Designing an antibody Fv against UPF0235 protein CO001_02975

The target is the bacterial UPF0235 protein CO001_02975: MLIKVKVFPNSQKEEVVQSDENTFEIKVRERPVQGKANARARTLLAEYLKIPPENLWLKKGARQRNKIFEILAERIMREPH

The starting Fv, with heavy (HC) and light (LC) chains each numbered sequentially: VH: EVQLQESGAELMKPGASVKISCKATGYTFKISSMEWIKQRPGHSLEWIGEIYLEYGEIYYNEKVKGKVTFTADASSNTAYMQLSSLTSEDSAVYYCARYESSSMYWGQGTTLTVSS VL: DIELTQSPATLSVTPGDSVSLSCRASQSVEGQLHWYQQKSHESPRLLIKYGSVRQSGIPSRFSGSGSGTDFTLSINSVETEDFGVYFCQQNYDDPYTFGGGTKLDIK

Predicted structure:
Amino acid sequence: MLIKVKVFPNSQKEEVVQSDENTFEIKVRERPVQGKANARARTLLAEYLKIPPENLWLKKGARQRNKIFEILAERIMREPH
Amino acid sequence: EVQLQESGAELMKPGASVKISCKATGYTFKISSMEWIKQRPGHSLEWIGEIYLEYGEIYYNEKVKGKVTFTADASSNTAYMQLSSLTSEDSAVYYCARYESSSMYWGQGTTLTVSS
Amino acid sequence: DIELTQSPATLSVTPGDSVSLSCRASQSVEGQLHWYQQKSHESPRLLIKYGSVRQSGIPSRFSGSGSGTDFTLSINSVETEDFGVYFCQQNYDDPYTFGGGTKLDIK
């Protein structure tokens, strides 16, 4: 399952806001260097979704504010009825 | 199960344009991506770019900017890649690949031959 | 562009041997490294994503390890169906790039 995320680094507080079914905005205190902001955003998102962090991976946008994460849970997607 | 069917092999003249299709069959998801990959004989795989169908975002490799155009038709589950101003450097196998259900599916490849 | 260097270029083995294939990135790609198999006259097939996560339907004899710049694909007890070319690929930064490949040949 793909999740769209906008990350705001260098924030005064940490925050996860769901703006749509699979769309989130995440504030982190970390600077956007050496993956620190990405690592913190991944942790906060995993906590918010109540999944293990190892099941949540960055698919697109490692060096951009707009990111796409993948949930690696072994779930079978069903066909639309 | 998702399957990707590309259009058939193409023999083209320099300067022409070609449109390669990639039709997905199986099931549809709200969030989907399609990537395009080039493989010339004797060369490695080369990422051309990607489209996120539900978000309408398109990313091209800078090396192919101006040569390649991605389009898609959601009603037919078909993605397209158009190549313009063909040269011999464009002779390759072109793959589409779609990310569905945490799996990556590849088309069979479209062989393009540009003969002078 | 992030360069991926694969070694060895060719690896000749007998079925039943165990092998390791190397991929080294010119800069850290964190965990954004994936492995593909391409057999003759076939499209590539995803084996391992994010350094170590085996794709559904891939035999357990395939495993991946590494992060940052150094990555390894391991095949325990090579089978005849495993011969082909193996590519690593990064999606850490645009453009996405592939390694030059390692050809796994029968000895």

All structures and binding outcomes here are computed predictions, and none has been tested by experiment.

Trial 1. Problem: What happens with HC E35->Y + Y52->Q + Y59->N, in CDR-H1 and CDR-H2? Solution: The variant is predicted to bind worse than its parent, the starting design. In the parent, HC E35 forms a salt bridge with target K59, HC Y52 lies against target K60 and I68, and HC Y59 also meets K60. The variant finds no reliable pose, and the loss cannot be assigned to any one substitution.

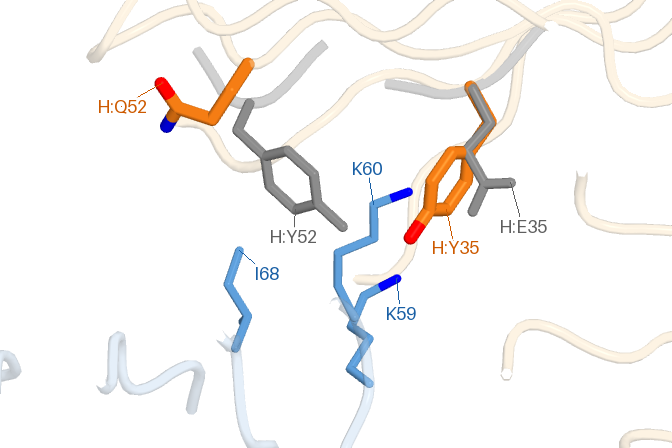
HC Y52->Q + E35->Y laid onto the parent's pose near target K59, K60 and I68, with old side chains gray, new ones orange and target residues blue. These views use one predicted model apiece and draw its polar contacts as dashes; the discussion ignores those that don't recur across predictions.

Trial 2. Problem: How does HC Y99->I in CDR-H3 fare? Solution: Predicted binding is about the same, so the parent stays. The tyrosine rests against target L2, K59 and E70 and hydrogen-bonds to E70, while isoleucine only grazes K59. The contacts do not explain why giving up so much costs so little.

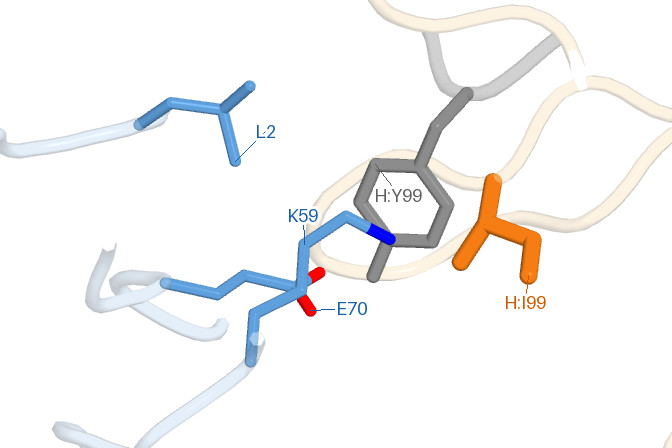
HC Y99->I with target L2, K59 and E70.

Trial 3. Problem: What does HC Y55->N do in CDR-H2? Solution: It leaves predicted binding essentially unchanged and is not kept. The ring leans on target K4, which the shorter asparagine hardly reaches. New contacts may compensate: HC E54 forms a salt bridge with K4, LC Y50 meets target E70, and LC Y96 hydrogen-bonds to the backbone of target K59.

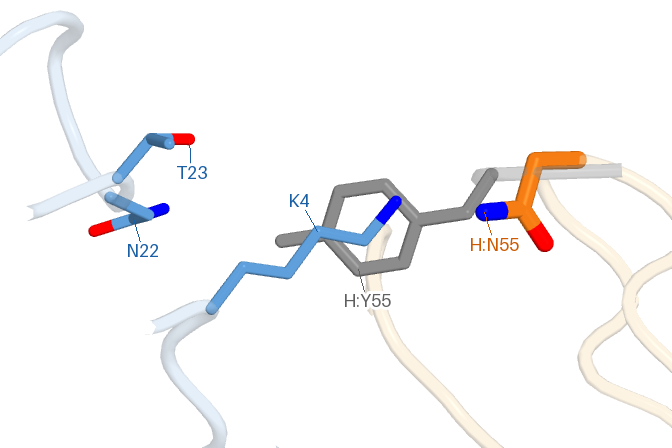
HC Y55->N with target K4, N22 and T23.

Trial 4. Problem: What comes of HC K30->R in CDR-H1? Solution: The variant is predicted to bind about as well as the parent, which stays. Neither side chain holds a lasting contact with the target, and the positive charge is conserved, so there is probably little to gain or lose.

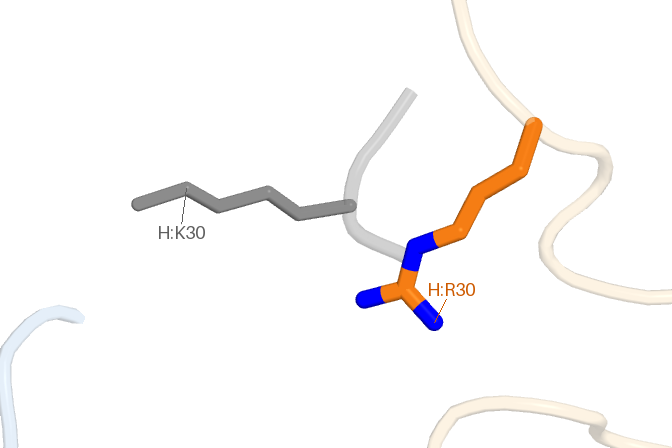
HC K30->R, with the parent laid onto the new pose and no target residue close enough to draw.

Trial 5. Problem: What about HC S33->R, also in CDR-H1? Solution: This substitution is predicted to diminish binding and is dropped. The small serine just brushes target K59, whereas the arginine variant has no dependable pose. A long, positive side chain may both crowd and repel that lysine.

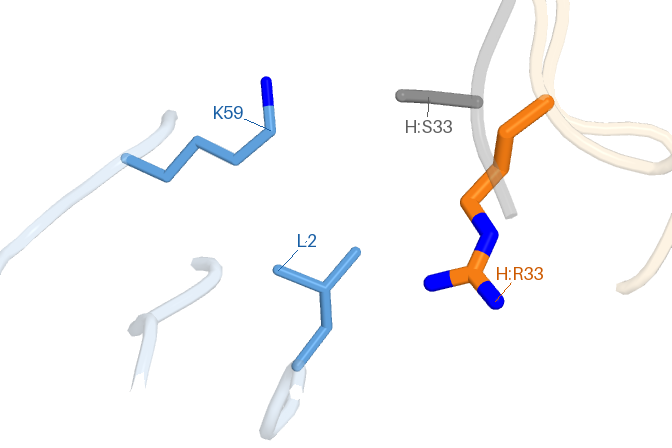
HC S33->R laid onto the parent's pose, with target L2 and K59.

Trial 6. Problem: How does LC Y96->P in CDR-L3 affect the complex? Solution: The variant is predicted to bind worse, and the parent stands. The tyrosine lies against target K60 and hydrogen-bonds to it; with proline, the placement of the Fv becomes uncertain. Proline restricts the backbone as well as replacing the side chain, so it may distort the loop.

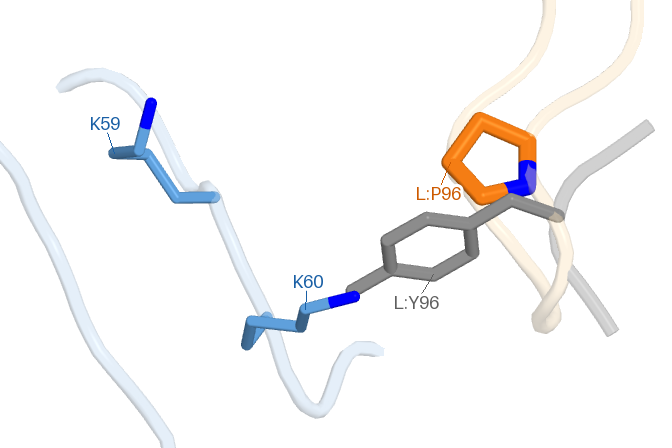
LC Y96->P with target K59 and K60.

Trial 7. Problem: What follows from HC E50->Q in CDR-H2? Solution: Binding is predicted to be worse, so glutamate stays. It sits against target K60 and forms a salt bridge with it, while the glutamine variant cannot be placed with confidence. Glutamine has nearly the same shape but no charge, which suggests that the charge is what matters here.

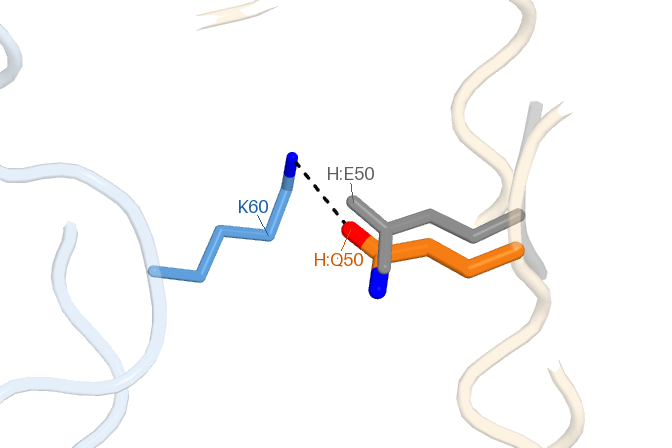
HC E50->Q with target K60.

Trial 8. Problem: What is the effect of HC S102->R in CDR-H3? Solution: It is predicted to boost binding, and the variant becomes the parent. Serine hydrogen-bonds to target E70 and to the backbone of target M1 and I71. Arginine instead hydrogen-bonds to target N55 and lies along L72. Elsewhere, HC Y52 gains packing against target L2 and K59, and HC Y55 bonds to the L2 backbone, while HC Y99 loses its K59 packing and E70 hydrogen bond. The benefit may come from both arginine's reach and this rearrangement.

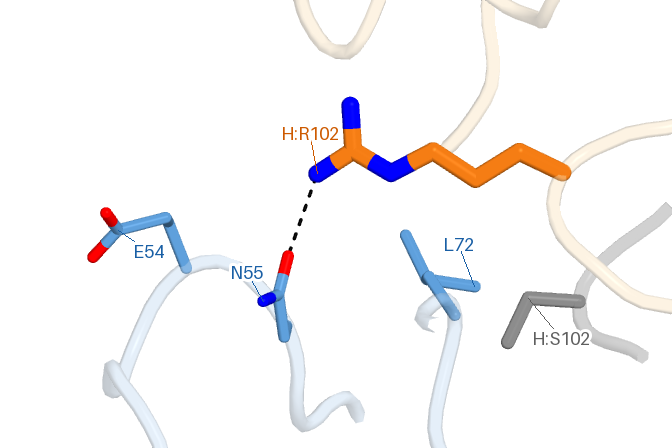
HC S102->R with target E54, N55 and L72, the parent laid onto the new pose.

Trial 9. Problem: What does LC Y96->N do in CDR-L3? Solution: Predicted binding hardly moves, and the parent is retained. The tyrosine's hydrogen bond to target K60 gives way to a glancing contact. That bond seems dispensable in this parent, which fits the idea that proline's trouble lies in the backbone.

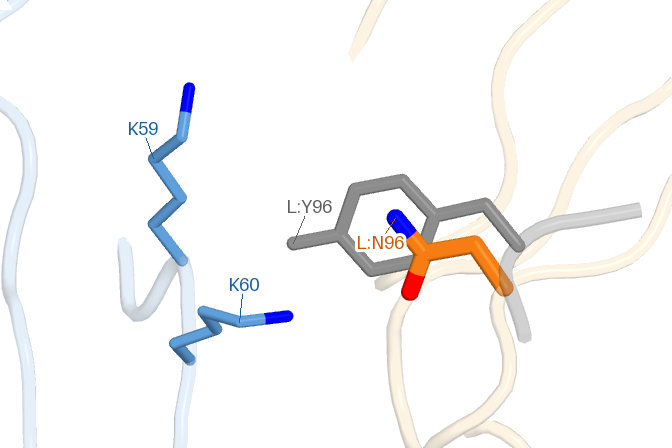
LC Y96->N with target K59 and K60.

Trial 10. Problem: How does HC Y55->F in CDR-H2 compare with the parent? Solution: The variant is predicted to bind better and is carried forward. Tyrosine hydrogen-bonds to the backbone of target L2 and packs against L2 and K4. Phenylalanine gives up the bond but extends the packing to target I3 and I68. Without the hydroxyl, the ring probably settles more easily onto these largely nonpolar strand residues.

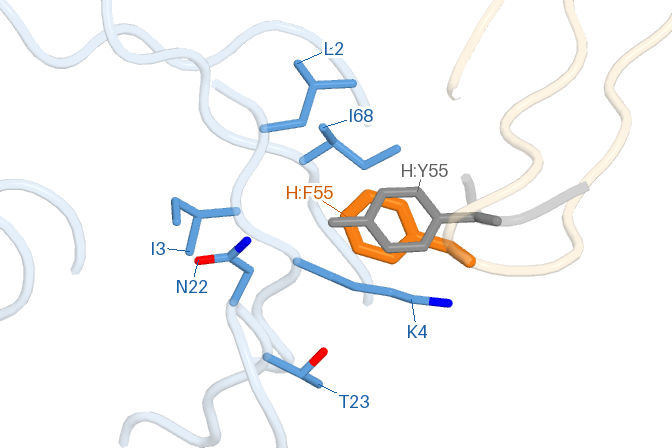
HC Y55->F with target L2, I3, K4, N22, T23 and I68.

Trial 11. Problem: What results from HC Y59->T + HC E100->V + LC Y96->W, in CDR-H2, CDR-H3 and CDR-L3? Solution: Together they are predicted to boost binding, and all three enter the parent. HC T59 only skims target K60, where tyrosine packs. HC V100 lightly touches target W57, K59 and E70, where glutamate has no stable contact. LC W96 loses the hydrogen bond to K60 and makes no lasting replacement.

The pose also shifts. HC Y99 trades packing on target E70 for W57, and its backbone bonds to target K59. HC E50 gains packing on K60 but loses a salt bridge to K59, and HC Y52 loses a hydrogen bond to K59. Removing a negative charge near E70 may help, but no substitution can be credited alone.

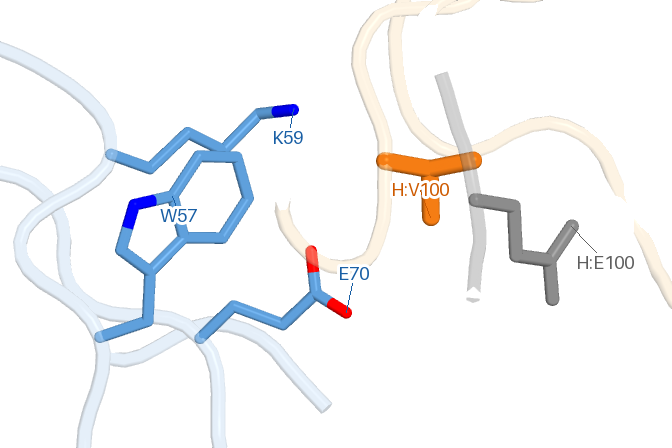
HC E100->V with target W57, K59 and E70, the parent laid onto the new pose.

Trial 12. Problem: What happens with HC S101->Y in CDR-H3? Solution: The variant is predicted to bind far worse and is discarded. Serine hydrogen-bonds to target E70 through both backbone and side chain. Tyrosine rests on target L72 instead, and the pose moves, bringing LC Y50 against target W57. The ring is probably too bulky for the serine's place beside E70.

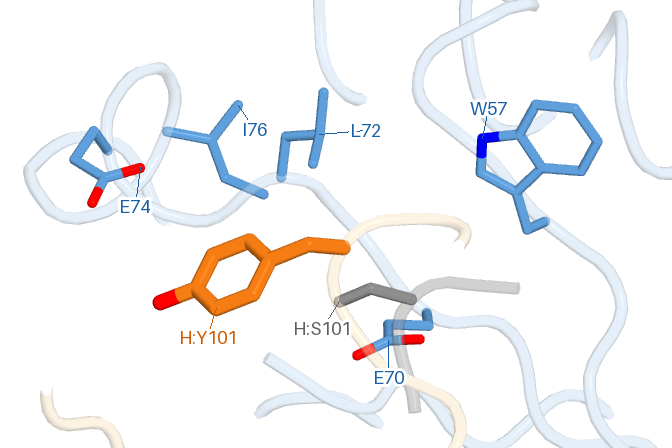
HC S101->Y with target W57, E70, L72, E74 and I76.

Trial 13. Problem: What does HC V100->T change in CDR-H3? Solution: Predicted binding stays about level, and valine remains. The similarly sized threonine still brushes target W57 and K59, though no longer E70. HC S101 exchanges its E70 hydrogen bonds for packing on target W57 and L72, LC Q32 meets target A62, and HC Y99 loses its K59 packing. Those E70 bonds thus appear replaceable, supporting bulk as the difficulty in trial 12.

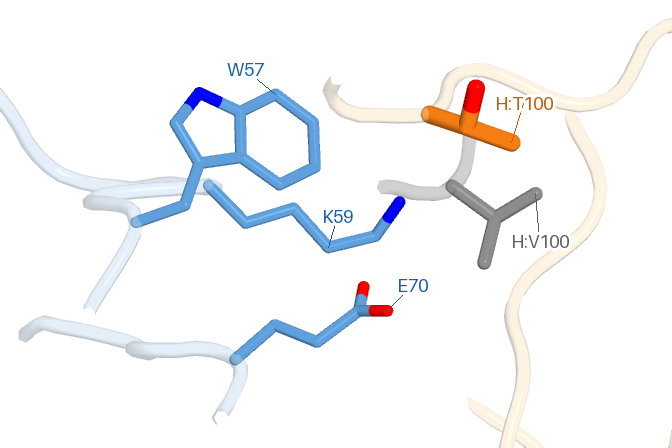
HC V100->T with target W57, K59 and E70.

Trial 14. Problem: How does HC E50->Y + HC V100->N + LC S28->R fare, across CDR-H2, CDR-H3 and CDR-L1? Solution: The combination is predicted to diminish binding sharply, and the parent stays. No trustworthy pose emerges. In the parent, HC E50 forms its salt bridge with target K60, HC V100 makes only light contacts, and LC S28 has no persistent partner. Trial 7 makes the lost glutamate a likely contributor, although this variant does not isolate it.

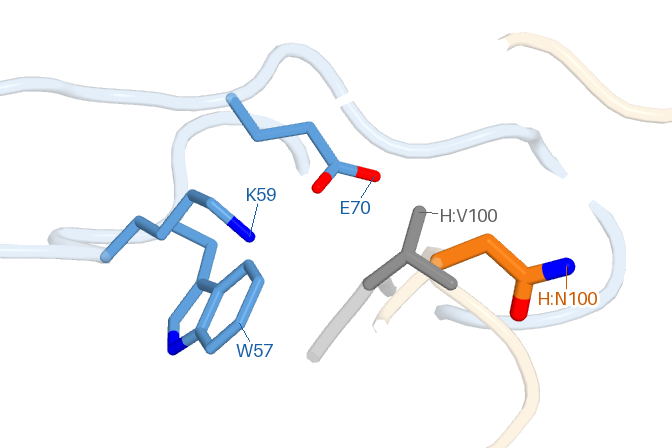
HC V100->N laid onto the parent's pose, with target W57, K59 and E70.

Trial 15. Problem: What comes of HC T59->Y, a return to the starting residue in CDR-H2? Solution: It makes no clear difference to predicted binding, so threonine stays. The ring restores packing against target K60, while LC Q27 loses a hydrogen bond to target R63. This suggests that HC Y59->T is not the main source of the gain in trial 11.

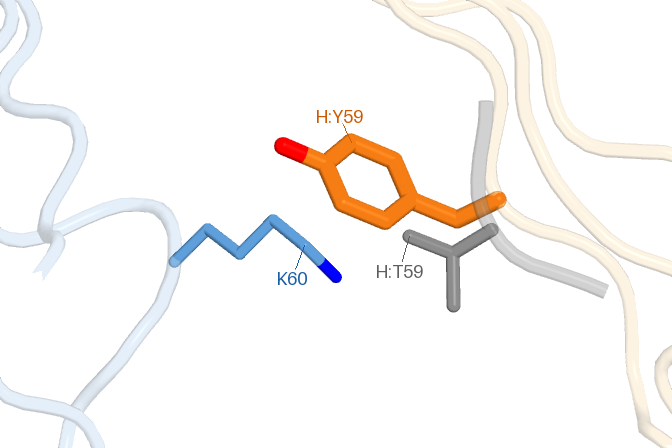
HC T59->Y with target K60.

The best design is the trial 11 variant, carrying HC Y55->F + HC Y59->T + HC E100->V + HC S102->R + LC Y96->W. It is predicted to bind far better than the start, with moderate confidence in the modelled interface.

Its sequence is: VH: EVQLQESGAELMKPGASVKISCKATGYTFKISSMEWIKQRPGHSLEWIGEIYLEFGEITYNEKVKGKVTFTADASSNTAYMQLSSLTSEDSAVYYCARYVSRSMYWGQGTTLTVSS VL: DIELTQSPATLSVTPGDSVSLSCRASQSVEGQLHWYQQKSHESPRLLIKYGSVRQSGIPSRFSGSGSGTDFTLSINSVETEDFGVYFCQQNYDDPWTFGGGTKLDIK

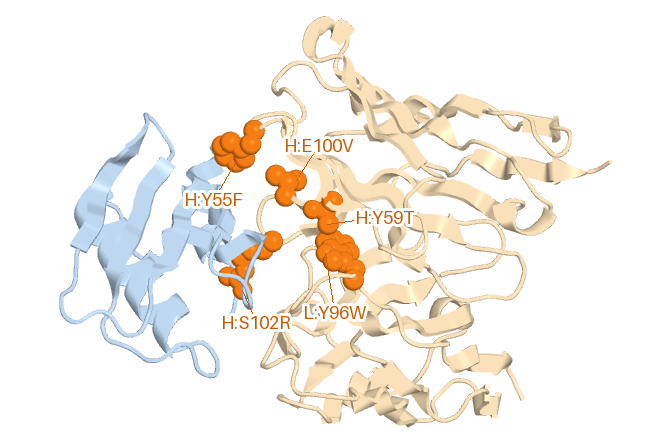
The whole final complex, with the target pale blue, the binder pale orange and side chains that differ from the start shown as orange spheres.

What does this target want from a binder? The predictions favor acidic side chains facing its basic residues, most clearly HC E50 at target K60. In the final model, LC D94 also pairs with K60, LC D93 with target R63 and HC E57 with target K4, though these pairs are not tested individually.

They also favor aromatic cover for the strands around target L2, K4 and I68, supplied by HC Y52 and F55, with phenylalanine preferred to tyrosine at HC 55. In CDR-H3, they favor a small serine at HC 101 beside target E70 and a long arginine at HC 102 against target W57 and L72. Valine and threonine serve about equally at HC 100, and HC 30, HC 59 and HC 99 tolerate the single substitutions tried.

The predictions argue against removing the charge at HC 50, placing arginine at HC 33 near target K59, putting proline at LC 96, or introducing a bulky ring at HC 101.